# Shaping a nanobody against a bacterial CBS domain protein

The target is a bacterial CBS domain-containing protein, possibly just one domain of it. The site consists mostly of loops, with some helix and strand, and mixes hydrophobic and charged side chains.

Target sequence: MEPIRTVDAIMTRQVVTVGMDDTLNTVNAIFHAVKFHHLLVVNEENLLVGVVSDRDVLKAISPYVGTLSETIRDQATLAKRVHQIMSRRLIVVGKDTPIHKAAQLLLDHQVSCLPVTTPELAIEGILTWKDLVKYFVSRNSTVEQSSGQEVQVGDRASSYSGTHQGTNTCSESHG

The binder is a nanobody, which has three variable loops, CDR1 to CDR3, on a supporting framework.

Starting nanobody: EVQLVESGGGLVQAGGSLRLSCVASGITISDDALAWYRQPPGNERDWVATIAGEITQYADSVKGRFTVSRDNAKNTLYLQMNSLEPEDTATYYCWDLVNSIWGQGTLVTVSS

A model of the two together, with the target as the first chain:
């Protein structure tokens, strides 16, 4: 009997977080250094309390920051704290959530990733569309054995295994 | 001045129901991750329930009997407790995870 696979089996474990009291200066610097567009926000007990996007930061800081026109007032916008702008509406799953249920939540809520947490909201990982695609591609190899259909993804997939670098985002669903 | 105030505790017979309220003043708790904890007499605080966004989570010992909810217009967190058992006897605390503040607690006593 084939066991039902859960989020734990496929999730990305290395997650980048920021604190509620971090400044937007710090968060902006993180977004410039990484390729993902959302950060998970934790409280002092390291529990998930929010999500912040690079767009949230851009809306909150002056567009003149880092330009020749920058004033002291523009610089002060970087002193705002993450909790002042973060989204508090969370869609999360647990590590024991069946993969198909987690995939349905991504579709139903139109989000590109889900934080994976304990019931107390301690972060255990993140589940992205990329994680799901990798999983479904691996299951599709059983169908290829039976049908003989060849999908060219195999040429690229040989190079991609194990590339989890903590660069996952909740908005990586671009065209 | 920032505070959370629990109410609705009291003495109830086993099998009974209570609804606890936690009203915030001096802050807005709308959309915050919020939790209920309880401290049985002589014991540590135990997690009971969490509400964050549209999700709710419950300790196994209360799942199916307790329901956490909130009313953002009233700045209030609720805990509906049904089918109460003597083991549910505790002081119940609300906690705003975002602002890191606890209420003063409300005592629930369940008699056999």

Residues are numbered sequentially along each chain, not by an antibody scheme. Nothing here has been made or tested: all structures and outcomes are computed. Each variant is built on the running best, initially the starting nanobody, and compared with it. Edits always refer to the binder.

## 1. V98P

What happens when proline replaces valine in CDR3?

Result: Computed binding goes down. The binder's Val98 rests against the target's Met20, Val49 and Met86, and with proline the complex has no reliable arrangement. Proline constrains the backbone and may distort the loop at this hydrophobic patch.

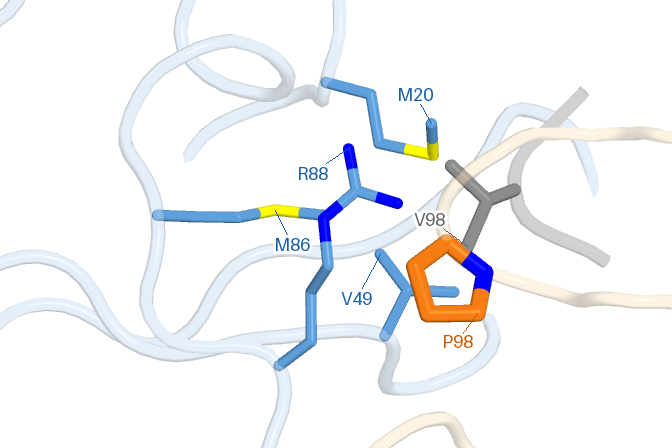
V98P near the target's Met20, Val49 and Met86, with the old side chain gray, the new one orange and target residues blue. Here and below, any dashes link polar atoms that lie close in one sampled model; the discussion ignores those that don't recur across predictions.

## 2. D31E+V98I

What if a CDR1 residue and a CDR3 residue each gain one carbon?

Result: The variant is predicted to bind more weakly. The binder's Asp31 lies against the target's Arg88, and Val98 against the hydrophobic patch. Both edits preserve the chemistry, so size may matter, but the uncertain model cannot show which is responsible.

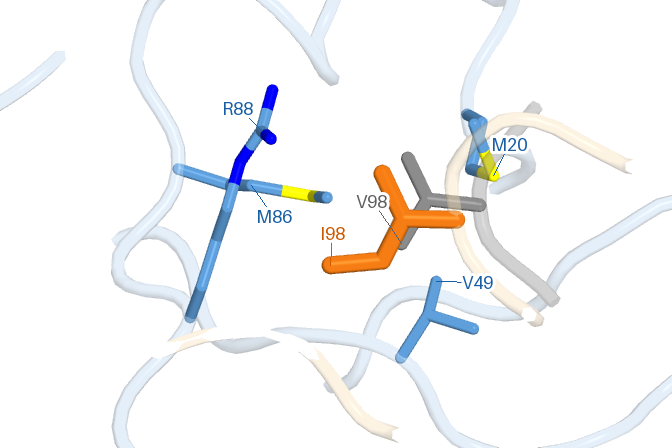
V98I beside the target's Met20, Val49, Met86 and Arg88.

## 3. E54Q+L97K

How does removing a negative charge from CDR2 combine with adding a positive one to CDR3?

Result: This pair comes out far behind in the prediction. The binder's Glu54 only grazes the target's Leu90 and His109, whereas Leu97 packs against the target's Leu47 and forms a backbone hydrogen bond to Asn43. The variant has no dependable placement. Lysine's charge beside a leucine is a plausible cause, though not isolated.

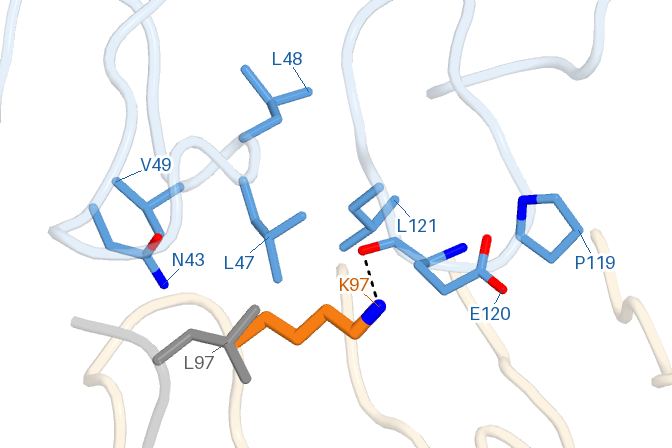
L97K among the target's Asn43, Leu47, Val49 and Leu121.

## 4. D32Y+G53P

What do an aromatic ring in CDR1 and a proline in CDR2 do together?

Result: Computed binding falls sharply, and the binding position becomes uncertain. Tyrosine cannot keep the salt bridge between the binder's Asp32 and the target's Arg88. Proline also stiffens the backbone where Gly53 brushes the target's Arg88, Arg89 and Leu90. Either could contribute.

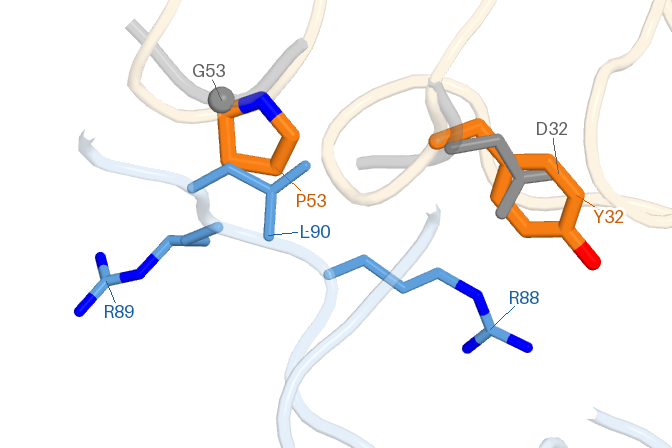
D32Y+G53P overlaid on the earlier design's pose, near the target's Arg88, Arg89 and Leu90.

## 5. D32Y

How does that tyrosine fare alone?

Result: It too is predicted to bind far more weakly, with no credible arrangement. This edit suffices for a large loss, so the previous variant says little about proline. The charge pairing with the target's Arg88 probably helps anchor the nanobody.

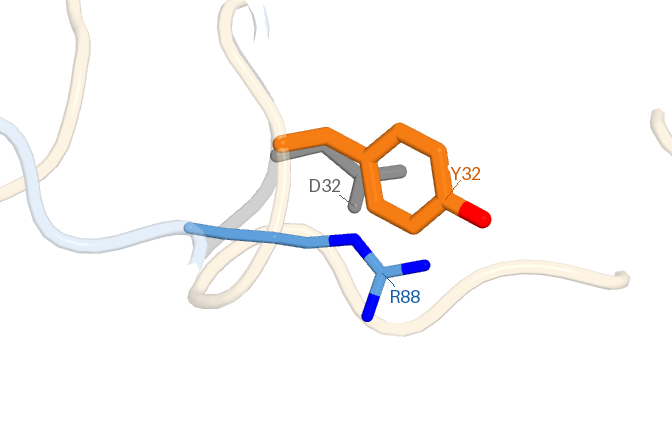
D32Y overlaid on the earlier pose beside the target's Arg88.

## 6. I55K

What follows when lysine replaces isoleucine in CDR2?

Result: The prediction puts this variant far behind. The binder's Ile55 sits against the target's Val92, a hydrophobic pairing. The lysine variant cannot be placed reliably, perhaps because its charge would give up water without finding a partner.

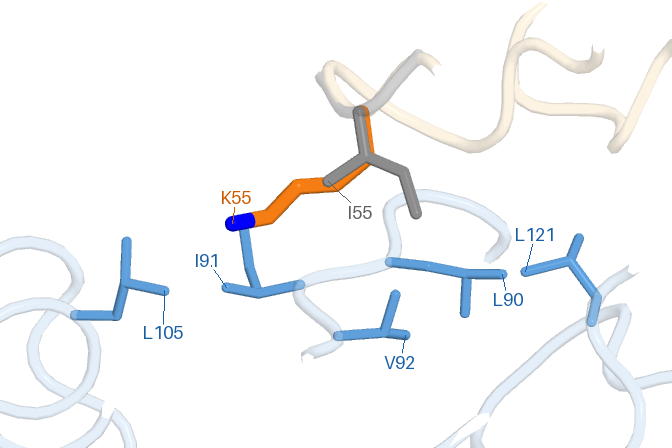
I55K overlaid on the earlier pose near the target's Ile91, Val92 and Leu121.

## 7. L97F+V98A

What if one CDR3 side chain grows while its neighbor shrinks?

Result: Computed binding drops steeply, leaving no settled arrangement. Phenylalanine changes the shape offered to the target's Leu47, while alanine has less reach toward Met20, Val49 and Met86. Lost packing at position 98 is plausible, but the edits cannot be separated.

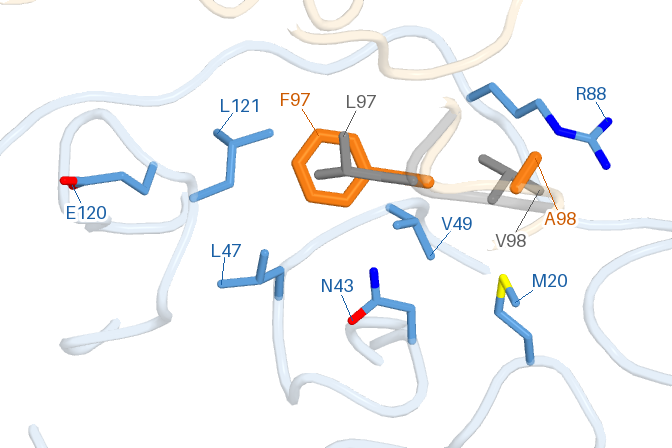
L97F+V98A overlaid on the earlier pose near the target's Met20, Leu47 and Val49.

## 8. Q57D

How does a shorter, acidic side chain fare at this CDR2 position?

Result: Much weaker binding is predicted. The binder's Gln57 leans on the target's Pro119, while the aspartate variant's placement is doubtful. The new negative charge may be unwelcome so near the target's Glu120.

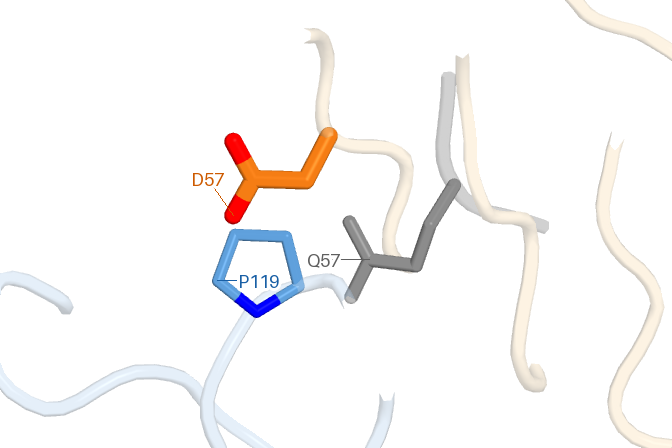
Q57D beside the target's Pro119.

## 9. D31A+E54T

What comes of trading acids in CDR1 and CDR2 for smaller, neutral residues?

Result: The variant trails by a wide margin in the prediction, without a trustworthy pose. Alanine removes the binder's charge beside the target's Arg88, and threonine shortens a side chain that scarcely reaches Leu90 and His109. The lost attraction may matter, but neither edit is tested alone.

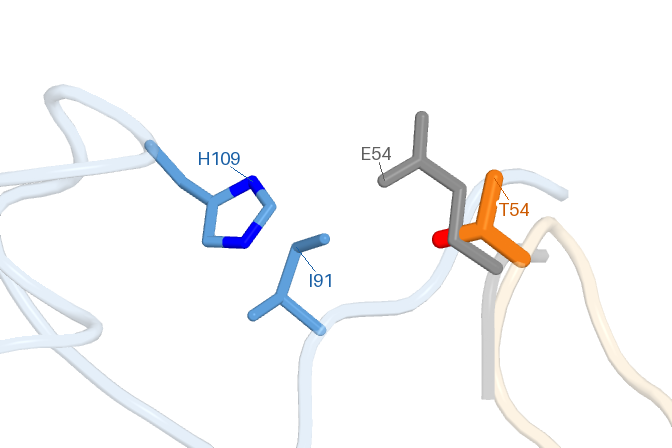
E54T overlaid on the earlier pose near the target's Ile91 and His109.

## 10. L97R

What does arginine do in place of the CDR3 leucine?

Result: Computed binding goes down substantially, and no convincing arrangement emerges. Although the target's Glu120 is nearby, the binder's Leu97 packs against the target's Leu47. This single edit suggests that the spot suits a positive charge poorly.

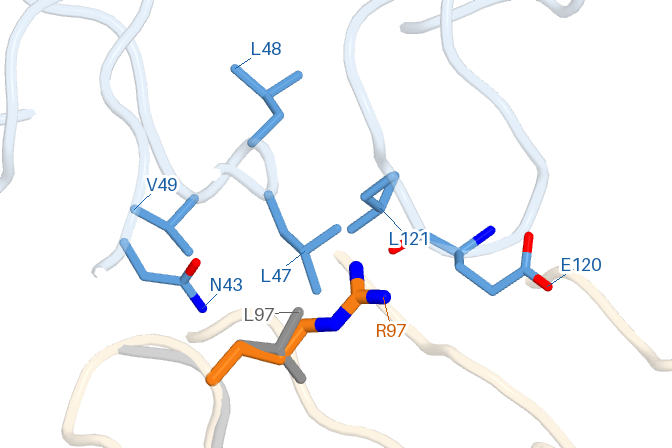
L97R overlaid on the earlier pose among the target's Asn43, Leu47 and Glu120.

## 11. L97E+V98M

What about a negative charge there, with methionine next door?

Result: This variant is predicted to bind far more weakly, and its position is unresolved. Glutamate brings charge to the target's Leu47, and methionine lengthens the side chain facing Met20, Val49 and Met86. Every charged residue tried at position 97 accompanies a large loss, though methionine may share responsibility here.

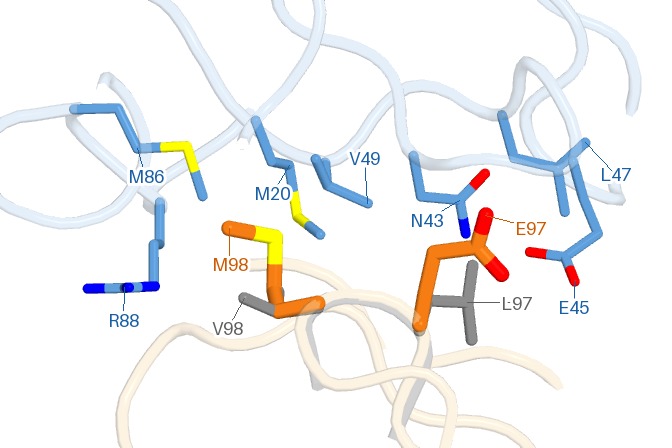
L97E+V98M overlaid on the earlier pose near the target's Met20, Leu47, Val49 and Met86.

## 12. Q57N

What if the CDR2 glutamine shortens but stays an amide?

Result: The variant is predicted to bind more tightly and becomes the running best. The binder's Asn57 keeps the packing against the target's Pro119 and adds a hydrogen bond to its backbone. Aspartate is similar in size but cannot donate to a backbone carbonyl, which may explain their opposite outcomes.

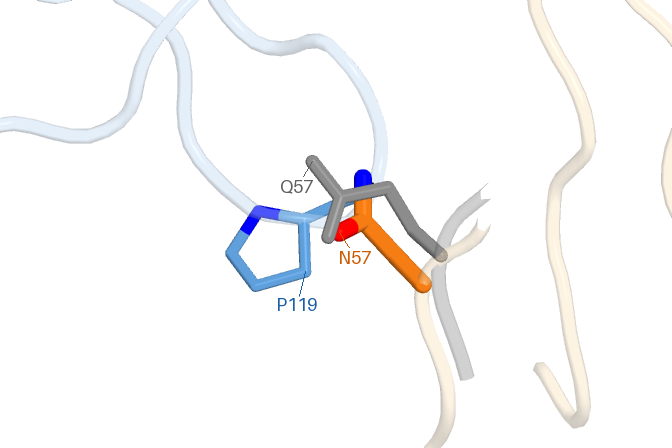
Q57N beside the target's Pro119.

## 13. D32T

With Q57N carried forward, how does a small polar residue fare in CDR1?

Result: It comes out far behind in the prediction, with no secure placement. Threonine, like tyrosine, cannot form the salt bridge to the target's Arg88. Losses with both small and large neutral residues point to the importance of Asp32's charge.

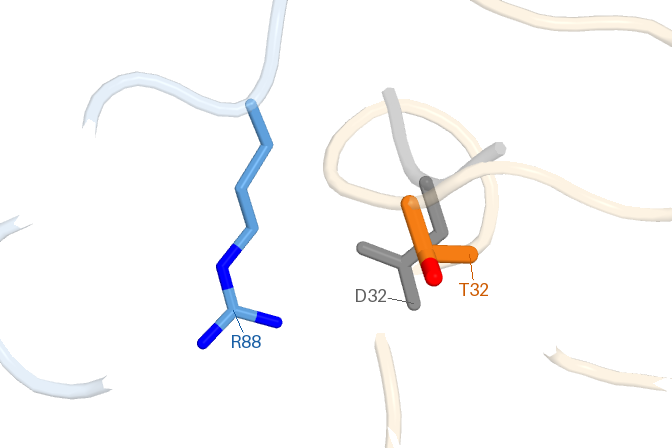
D32T overlaid on the earlier pose beside the target's Arg88.

## 14. G53Y

What happens when the CDR2 glycine becomes tyrosine?

Result: Computed binding goes up, and G53Y joins Q57N in the running best. The binder's Gly53 hardly touches the target's Leu90, whereas Tyr53 packs against the target's Arg89. A flat ring can lie along arginine's long side chain, probably using surface that glycine leaves uncovered.

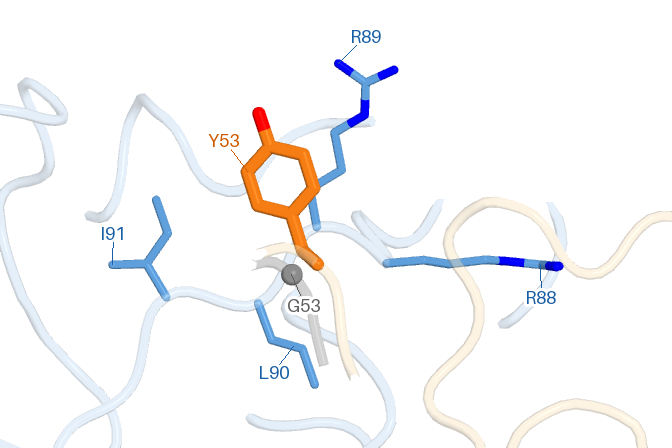
G53Y near the target's Arg88, Arg89, Leu90 and Ile91.

## 15. E54W+N99D

How does tryptophan in CDR2 combine with aspartate in CDR3?

Result: The pair comes out ahead in the prediction, and both edits enter the running best. The binder's Glu54, by now hydrogen-bonded to the target's His109, gives way to a ring that packs against Ile91, Leu105 and His109. Position 99 makes no lasting target contact before or after. Broader hydrophobic packing is the likelier explanation, but no variant isolates it.

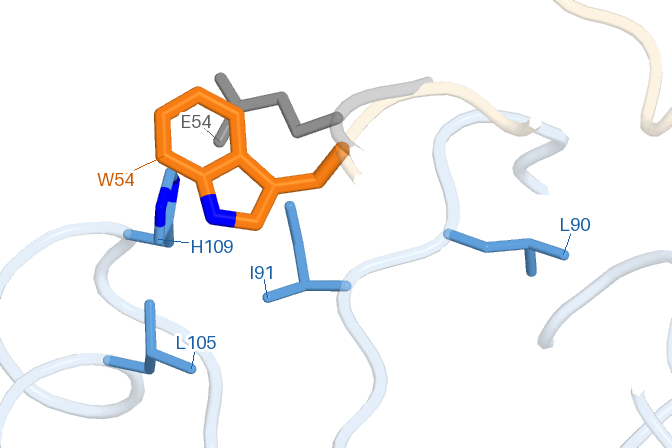
E54W among the target's Ile91, Leu105 and His109.

## 16. L97Y

What does tyrosine do in place of the CDR3 leucine?

Result: Computed binding is about level, so the running best keeps leucine. The binder's Tyr97 retains the backbone hydrogen bond to the target's Asn43 and the packing against Leu47. It also reaches the target's Leu121 and hydrogen-bonds to the backbone of Glu120, while the binder's Val98 picks up contact with Met86. These contacts do not explain the tie, but a large, uncharged ring appears tolerable.

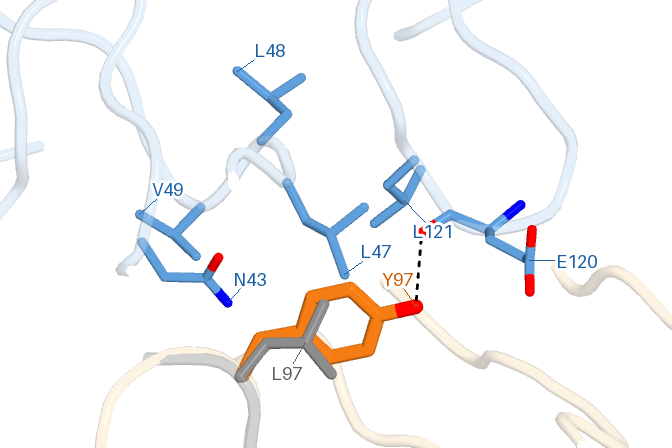
L97Y among the target's Asn43, Leu47, Glu120 and Leu121.

## What this target wants

The best design overall carries G53Y+E54W+Q57N+N99D. It comes out far ahead of the start in the prediction, with moderate confidence in its interface.

Final nanobody: EVQLVESGGGLVQAGGSLRLSCVASGITISDDALAWYRQPPGNERDWVATIAYWITNYADSVKGRFTVSRDNAKNTLYLQMNSLEPEDTATYYCWDLVDSIWGQGTLVTVSS

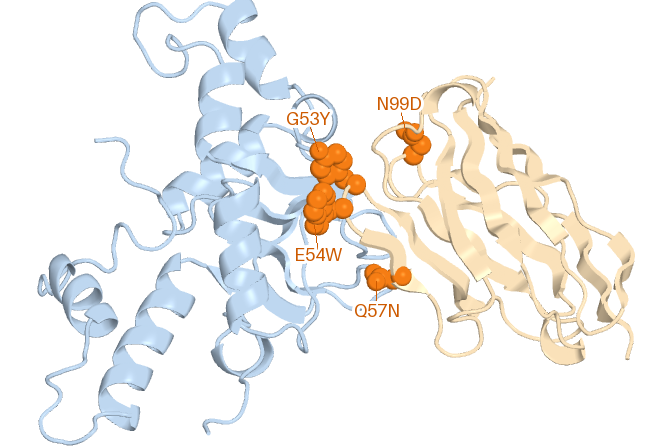
The final complex, with the target pale blue, the binder pale orange and side chains that differ from the start as orange spheres.

In CDR1, the predictions favor keeping acids opposite the target's arginines. Asp32 pairs with Arg88, and in the final model Asp31 pairs with Arg89, though its contribution is never isolated.

In CDR2, they favor aromatic and hydrophobic coverage: Tyr53 on the target's Arg89 and Ile91, Ile55 on Val92 and, subject to its paired edit, Trp54 on Ile91, Leu105 and His109. Position 57 suits a short, neutral hydrogen-bond donor facing the target's Pro119.

In CDR3, they favor leucine or tyrosine at 97 against the target's Leu47, and valine at 98, which ends up against Val49 and Arg88. The binder's Trp47, Thr50 and Trp95, never varied, add packing against the target's Pro119 and Glu120, Leu121, and Glu45 and Leu47, respectively.

The predictions argue against neutralizing Asp32 or introducing lysine at 55, aspartate at 57, charge at 97 or proline at 98.